User: The target is a CpsD/CapB family tyrosine-protein kinase from Derxia.

Target sequence: MSQAVIDLVLRLDALVPATRGRVTEFIAPSGGEGVSTVAWSFAEVAATLYGRRVLVLGITPEVLGDAPSRSRPLFEALRQGTPVDDLVSEVGHNLHAGALVPPGHSRRRTAADLSDPAVWRHMRSRFDEIVLDVPPASRSKLGLVCAPFADAVLVVLEAERTRAPVAEKLVANLRSLRANVVGTVLNRRRFYVPDALYRRL

Starting nanobody, numbered sequentially along the chain: EVKLVESGGGLVQPGGSLRLSCAASGSISGFFIMGWYRQTPGKQRDLVADISSDGRTYYGDSVKGRFTISRDNTKNTVYLQMNSLKPEDTAVYYCYGFKLPPTLYWGQGTQVTVSS

This is the structural model for those sequences.
Amino acid sequence: MSQAVIDLVLRLDALVPATRGRVTEFIAPSGGEGVSTVAWSFAEVAATLYGRRVLVLGITPEVLGDAPSRSRPLFEALRQGTPVDDLVSEVGHNLHAGALVPPGHSRRRTAADLSDPAVWRHMRSRFDEIVLDVPPASRSKLGLVCAPFADAVLVVLEAERTRAPVAEKLVANLRSLRANVVGTVLNRRRFYVPDALYRRL
Amino acid sequence: EVKLVESGGGLVQPGGSLRLSCAASGSISGFFIMGWYRQTPGKQRDLVADISSDGRTYYGDSVKGRFTISRDNTKNTVYLQMNSLKPEDTAVYYCYGFKLPPTLYWGQGTQVTVSS
Repeated sequence: MSQAVIDLVLRLDALVPATRGRVTEFIAPSGGEGVSTVAWSFAEVAATLYGRRVLVLGITPEVLGDAPSRSRPLFEALRQGTPVDDLVSEVGHNLHAGALVPPGHSRRRTAADLSDPAVWRHMRSRFDEIVLDVPPASRSKLGLVCAPFADAVLVVLEAERTRAPVAEKLVANLRSLRANVVGTVLNRRRFYVPDALYRRL
Repeated sequence: EVKLVESGGGLVQPGGSLRLSCAASGSISGFFIMGWYRQTPGKQRDLVADISSDGRTYYGDSVKGRFTISRDNTKNTVYLQMNSLKPEDTAVYYCYGFKLPPTLYWGQGTQVTVSS
């Protein structure tokens, strides 16, 4: 983990206070920008350095093993009363992984389930940090569906590769959905080192 | 394919010491977290200790001050030094590694028995 990720946590805390159940979404326009690396590095720093109980939600279910969420959608199970602790896997101290969308699940059903505010309130009650590691906007609407429920949205860009109009369009789309886009993270392509860059778009 | 291989388990008297090793095979050097769980028959696995790629450590309350975790990123190896062993430490110890994209790798386990 680099000093840049520690700085990102500190800067986010200043912009959106670190209160119980803070939801932070990391999203990129195209793929290959290093979104998962940034999101998980953020989560690990929050968990281990700052002692926060962290859940990272992503689209890959490999970390769930035989957990019930592998066989049914996490949000659907939560709506039906299954405790979130039964649906996620510990992957380190204070650090947990869950599947935002299990394999083979319908995208239309998932969007409806993700829009349930009671499910988000339940997860917020159980974790200090909830981190959304969503697929690129070019490949899925999932990040746009989740963005209004996030306290902060961070747009991850690839240094010297992401064109400004592409980034601006994603930010505009997120803001049209009333998402709180708090800044950008400029990631270096050659080294894949997180480089926190906050700016007003 | 990545495999995790534990070594160093065995039988030891109360108050004794053991050092567990866990080596990752293959070309992968990028474990985000490595660590150890233990399991007594009929019970859930307990997190004993883990260590991040940047060296941040965690120890379970029952082992803190007695066990030390370390890793050698150049060898993809994690170590658990276990001192002042107690009968309650008897368990199968499993090495684990967490890698991105999110994937858990487990070793086969090594038996540690603390008995007079």

Reply: Every structure and effect described here is a computed prediction, not a measurement.

User: Is the D54E mutant a gain, a loss or neutral for binding?

Reply: A predicted gain. In the binder's CDR2, D54 rests on the target's M1 and hydrogen bonds to its backbone, while E54 lies against S2 instead. The longer side chain may reach the target's N-terminus more comfortably with the same charge. This mutant becomes the reference.

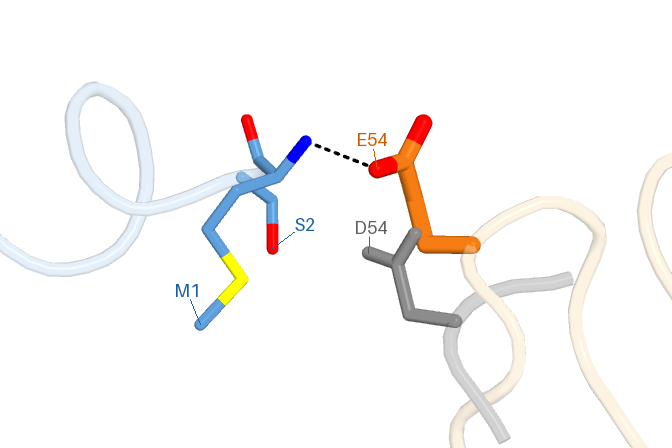
D54E beside target M1 and S2, with the old side chain gray, the new one orange and target residues blue. Each close-up shows one of several predicted models, with close polar atoms joined by dashes; some don't hold up in repeat predictions, and the text doesn't count them.

User: Would you expect I33R to help the binder engage the target?

Reply: No, it should hinder engagement. I33, in CDR1, only grazes the target's V91, G92 and L95. Arginine forms a salt bridge with target E44, but binder S52 loses its contact with that residue. The bridge may not repay the cost of fitting a long, charged side chain here.

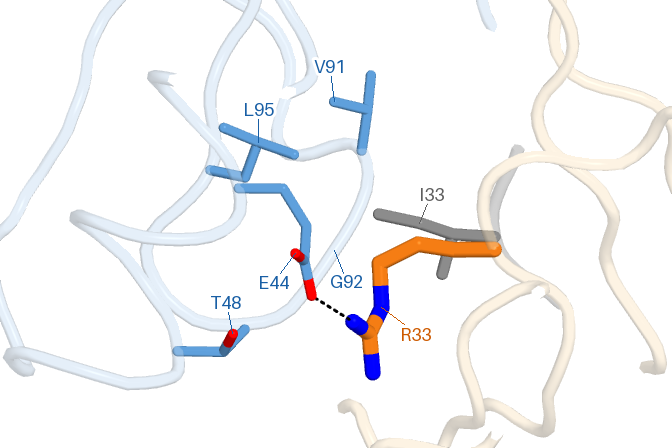
I33R with target E44, T48, V91, G92 and L95.

User: Is L104V predicted to improve on the reference?

Reply: No, it is a step backward. L104, in CDR3, brushes the target's V63, G65, E90 and V91, and valine brushes V63, L64 and V91. Such light contacts explain little, though leucine's extra reach may matter.

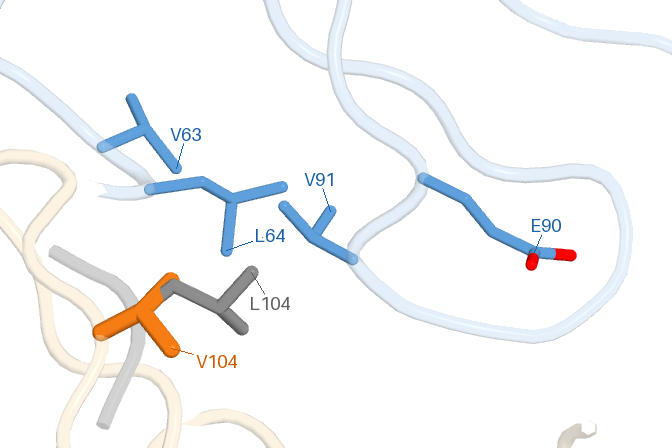
L104V with target V63, L64, E90 and V91.

User: Could L100F weaken the interaction?

Reply: Yes, it likely weakens it greatly. L100, in CDR3, sits against the target's W40. Phenylalanine keeps that contact and adds target T37, so the contacts alone don't explain the loss. A rigid ring may fit less well than leucine.

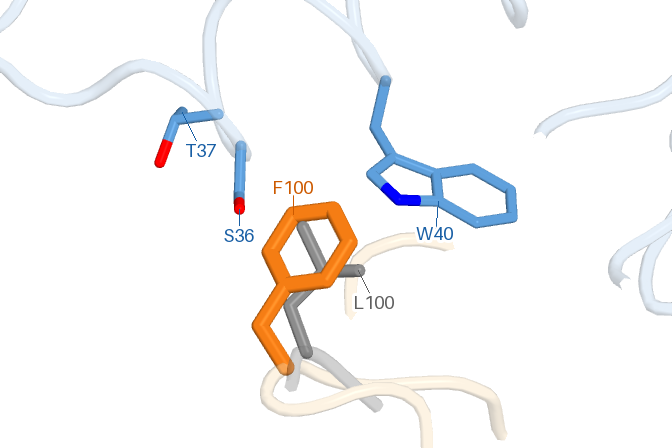
L100F with target S36, T37 and W40.

User: If we introduce L100Y, should the binder improve?

Reply: No, expect a steep decline. Where leucine meets target W40, tyrosine leaves the binder without a reliable modelled pose. Both aromatic replacements do badly, suggesting that this spot suits a smaller, aliphatic side chain.

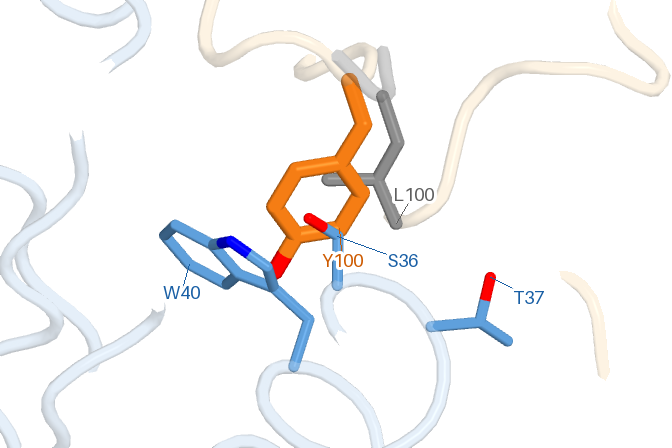
L100Y laid onto the reference pose, with target S36, T37 and W40.

User: How would you label F32W: gain, loss or neutral?

Reply: A large predicted loss. F32, in CDR1, lies against W40 and E44 on a target helix. Tryptophan keeps W40 but trades E44 for T37 and S41. Binder S52 also leaves E44, and binder E54 moves from target S2 to M1. The bigger ring probably sits differently along the helix.

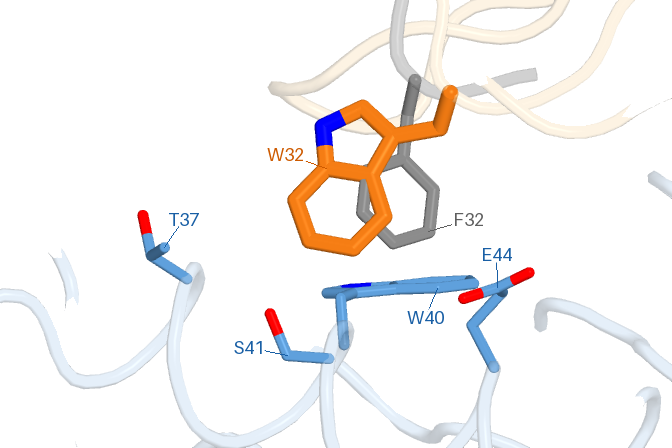
F32W with target T37, W40, S41 and E44.

User: Should Y58V help engagement?

Reply: No, it should hinder it severely. Y58, in CDR2, leans on the target's H93. Valine touches both H93 and T48, but a small branched group probably cannot replace a broad ring against histidine.

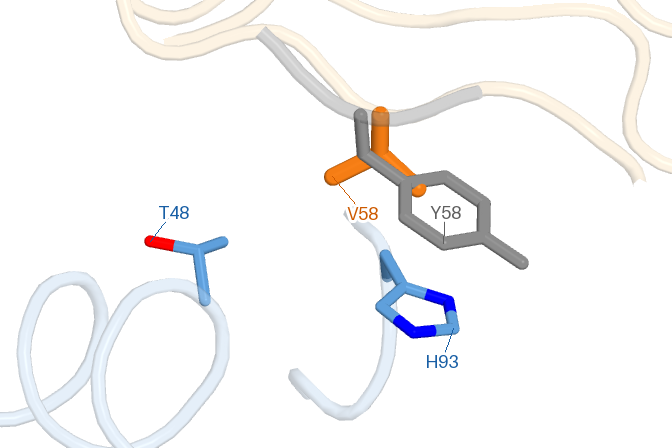
Y58V with target T48 and H93.

User: Does E54K come out ahead of the reference?

Reply: No, it is predicted to fall behind. Binder E54 contacts target S2, whereas lysine contacts M1. The charge reversal may be unfavorable near the target's positively charged amino terminus, so the reference keeps glutamate.

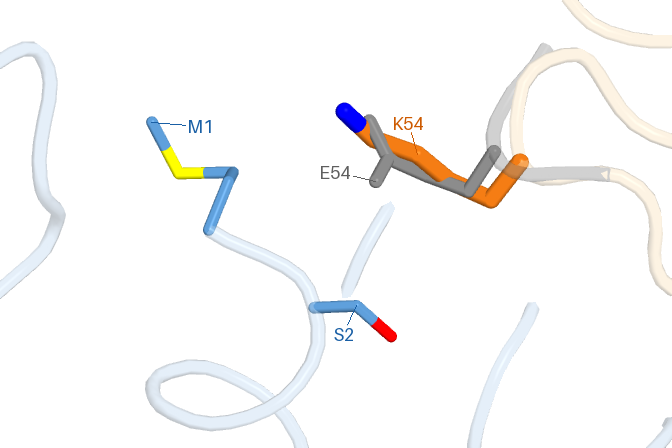
E54K with target M1 and S2.

User: Might Y58E weaken binding?

Reply: Yes, it likely weakens it sharply. With glutamate replacing the ring that meets target H93, no dependable pose emerges. Together with the valine mutant, this suggests that the aromatic face matters.

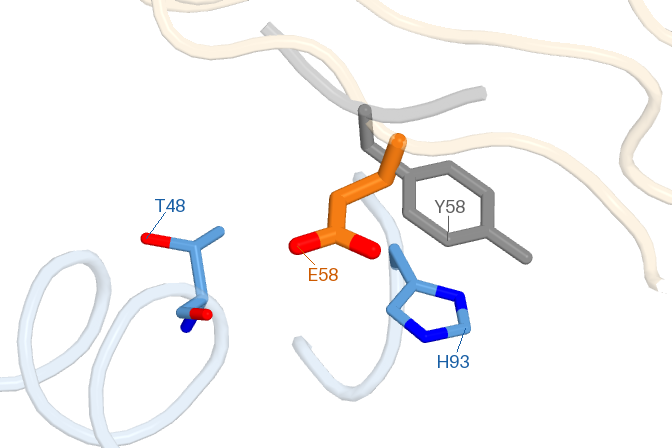
Y58E with target T48 and H93.

User: Should we expect an improvement from F32T?

Reply: No, expect a major decline. Phenylalanine covers target W40 and E44, while the threonine mutant cannot be placed on the target with confidence. Threonine is probably too short and polar to cover that surface.

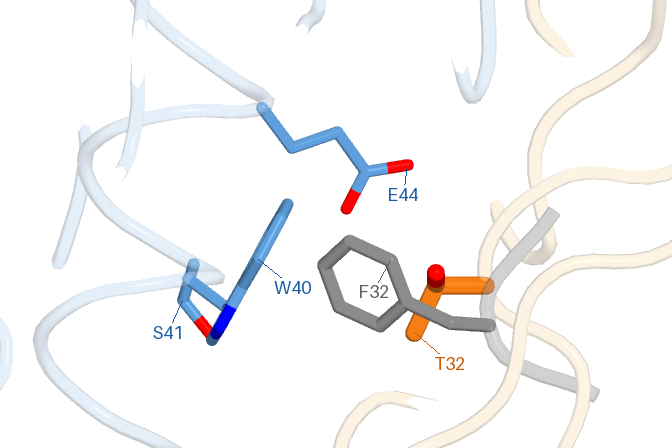
F32T with target W40, S41 and E44.

User: Gain, loss or neutral for I33W?

Reply: A heavy loss, as modelled. Where isoleucine makes only glancing contact, tryptophan presses on target W40, E44, V91 and L95 and hydrogen bonds to the V91 backbone. Binder F32 and L100 pick up target T37, but F32 and S52 lose E44, and binder D50 loses its hydrogen bond to the target's H93 backbone. The bulky ring seems to gain contacts at its neighbors' expense.

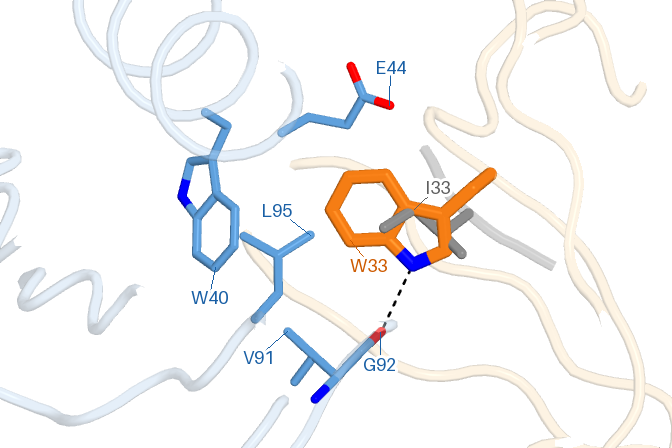
I33W with target W40, E44, V91, G92 and L95.

User: Would P101D help the binder engage?

Reply: No, it should hinder it badly. P101, in CDR3, has no lasting contact with the target, yet the aspartate mutant has no trustworthy pose. Proline may hold the loop in a shape that presents binder L100 and P102 to target W40.

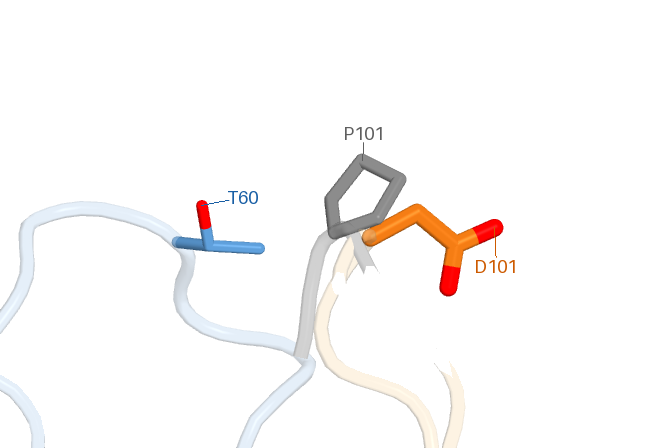
P101D laid onto the reference pose, near target T60.

User: Is P101S an improvement on the reference?

Reply: No, it is a long step backward in the predictions, again with no reliable pose. Serine is small and uncharged, so aspartate's charge is unlikely to be the whole story. Losing proline's backbone restraint would explain both results.

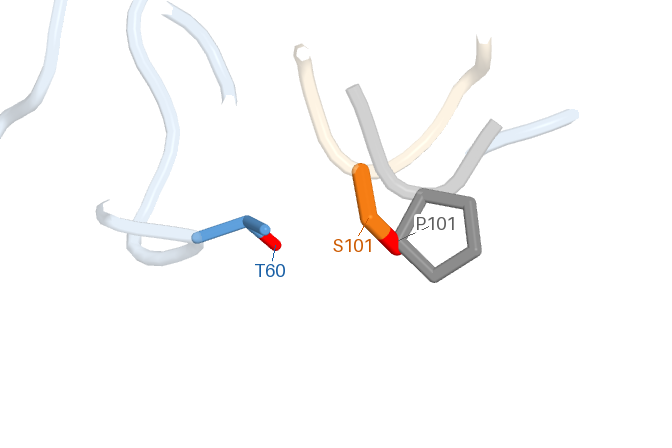
P101S laid onto the reference pose, near target T60.

User: Could I33T weaken the interaction?

Reply: Yes, it likely does. Threonine replaces isoleucine's light touch with a hydrogen bond to the target's V91 backbone and contact with G92. Binder R56 gains target L49 but loses a hydrogen bond to S2, and binder S52 loses target E44. The new polar contact apparently doesn't offset these shifts.

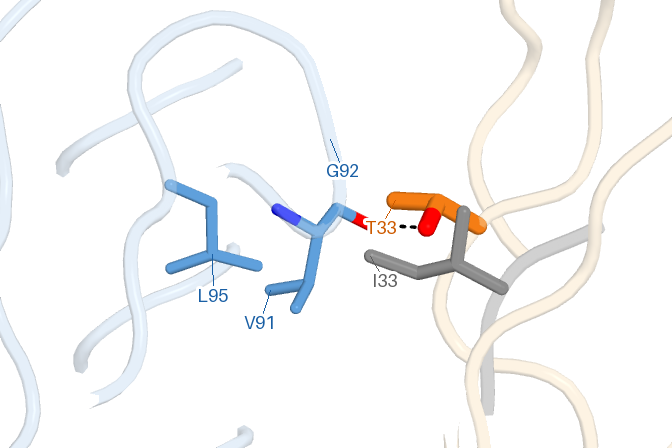
I33T with target V91, G92 and L95.

User: If we introduce F32M, should the binder improve?

Reply: Yes, an improvement is expected. Methionine meets target W40 and E44 just as phenylalanine does. Binder R56 gains target L49 while binder S52 loses E44, but that also happens with I33T, so it is unlikely to be the explanation. A long, flexible, nonpolar side chain may simply mold to the helix better. The reference now carries F32M+D54E.

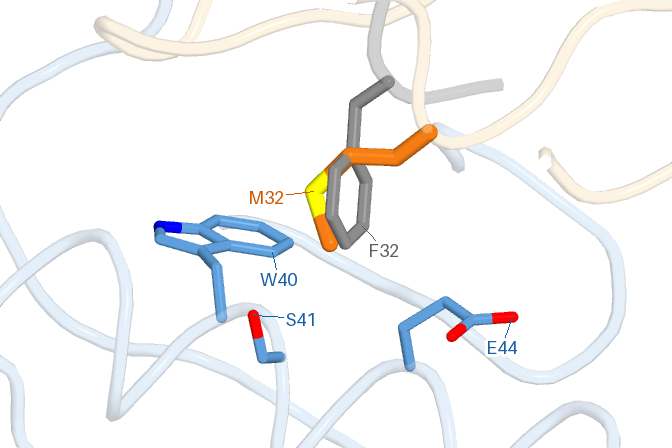
F32M with target W40, S41 and E44.

User: On this reference, is I33R a gain, a loss or neutral?

Reply: Neutral, by prediction. I33 now skims target E44, T48, V91, G92 and L95. Arginine lies against E44 and G92, forms a salt bridge with E44 and hydrogen bonds to the H93 backbone. The change is a loss beside binder F32, so M32 may accommodate it better. With no clear gain, isoleucine stays.

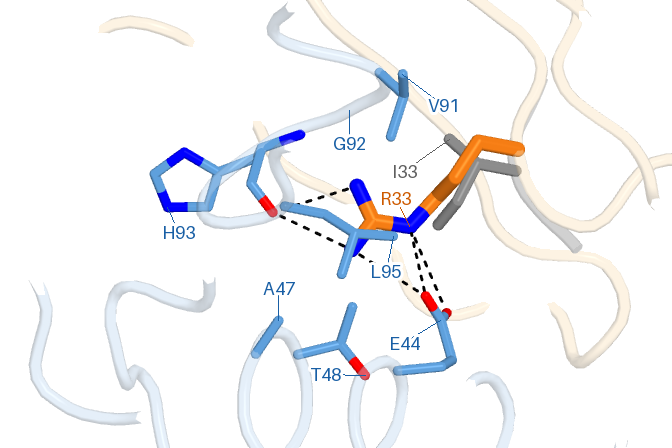
I33R with target E44, A47, T48, V91, G92, H93 and L95.

User: Would you expect P102A to help engagement?

Reply: No, it should hinder it greatly. P102, in CDR3, nestles against target W40, I59 and P61 and forms a backbone hydrogen bond with E62. Alanine only brushes T60 and E62, and the pose shifts. Binder Y37 loses its hydrogen bond to target E90, and binder R56 comes away from target T48 and L49. Proline probably supplies both packing and loop shape.

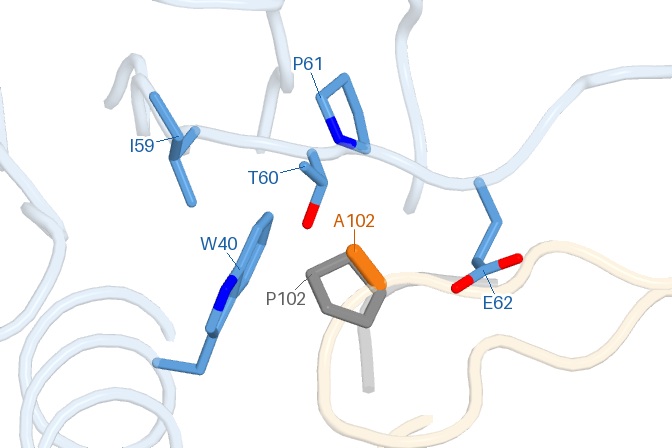
P102A with target W40, I59, T60, P61 and E62.

User: Which design is best overall?

Reply: F32M+D54E, which has a confidently modelled interface and is predicted to bind far better than the start.

Final sequence: EVKLVESGGGLVQPGGSLRLSCAASGSISGFMIMGWYRQTPGKQRDLVADISSEGRTYYGDSVKGRFTISRDNTKNTVYLQMNSLKPEDTAVYYCYGFKLPPTLYWGQGTQVTVSS

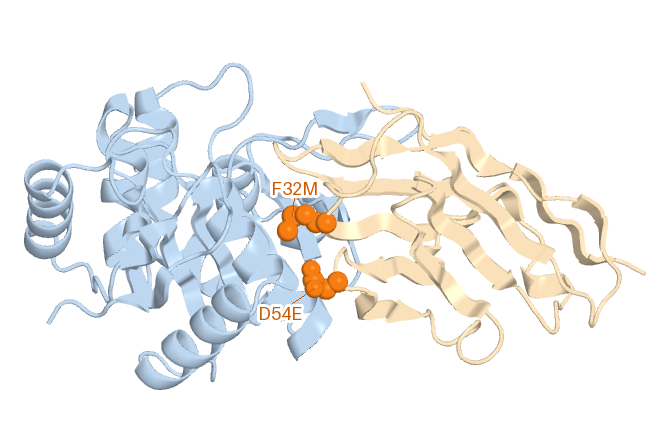
The final complex, with the target pale blue, the binder pale orange and the side chains changed from the start as orange spheres.

User: What does this target want from a binder?

Reply: The predictions favor nonpolar side chains of the right shape around target W40: binder M32, L100 and P102, alongside F98, which also meets target V91. They favor proline at binder 101, probably for loop shape, tyrosine at 58 against target H93, and leucine over valine at 104. Glutamate does best of the residues tried at 54, and in the final model it hydrogen bonds to the target's M1 backbone.

That model also pairs binder R56 with target E44 and T48, binder D50 with the target's H93 backbone, and binder Y37 with target E90. The backbone of binder P102, L104 and W106 hydrogen bonds along target E62 and L64. R56, D50, Y37, F98 and W106 are never changed, so their importance is inferred from contacts alone.

The predictions disfavor aromatic rings at binder 100, tryptophan or threonine at 32 and 33, lysine at 54, and replacing Y58 or either CDR3 proline. Arginine at 33 is at best neutral. Fit appears to matter more than added contacts, since several mutants touch more of the target and still fare worse.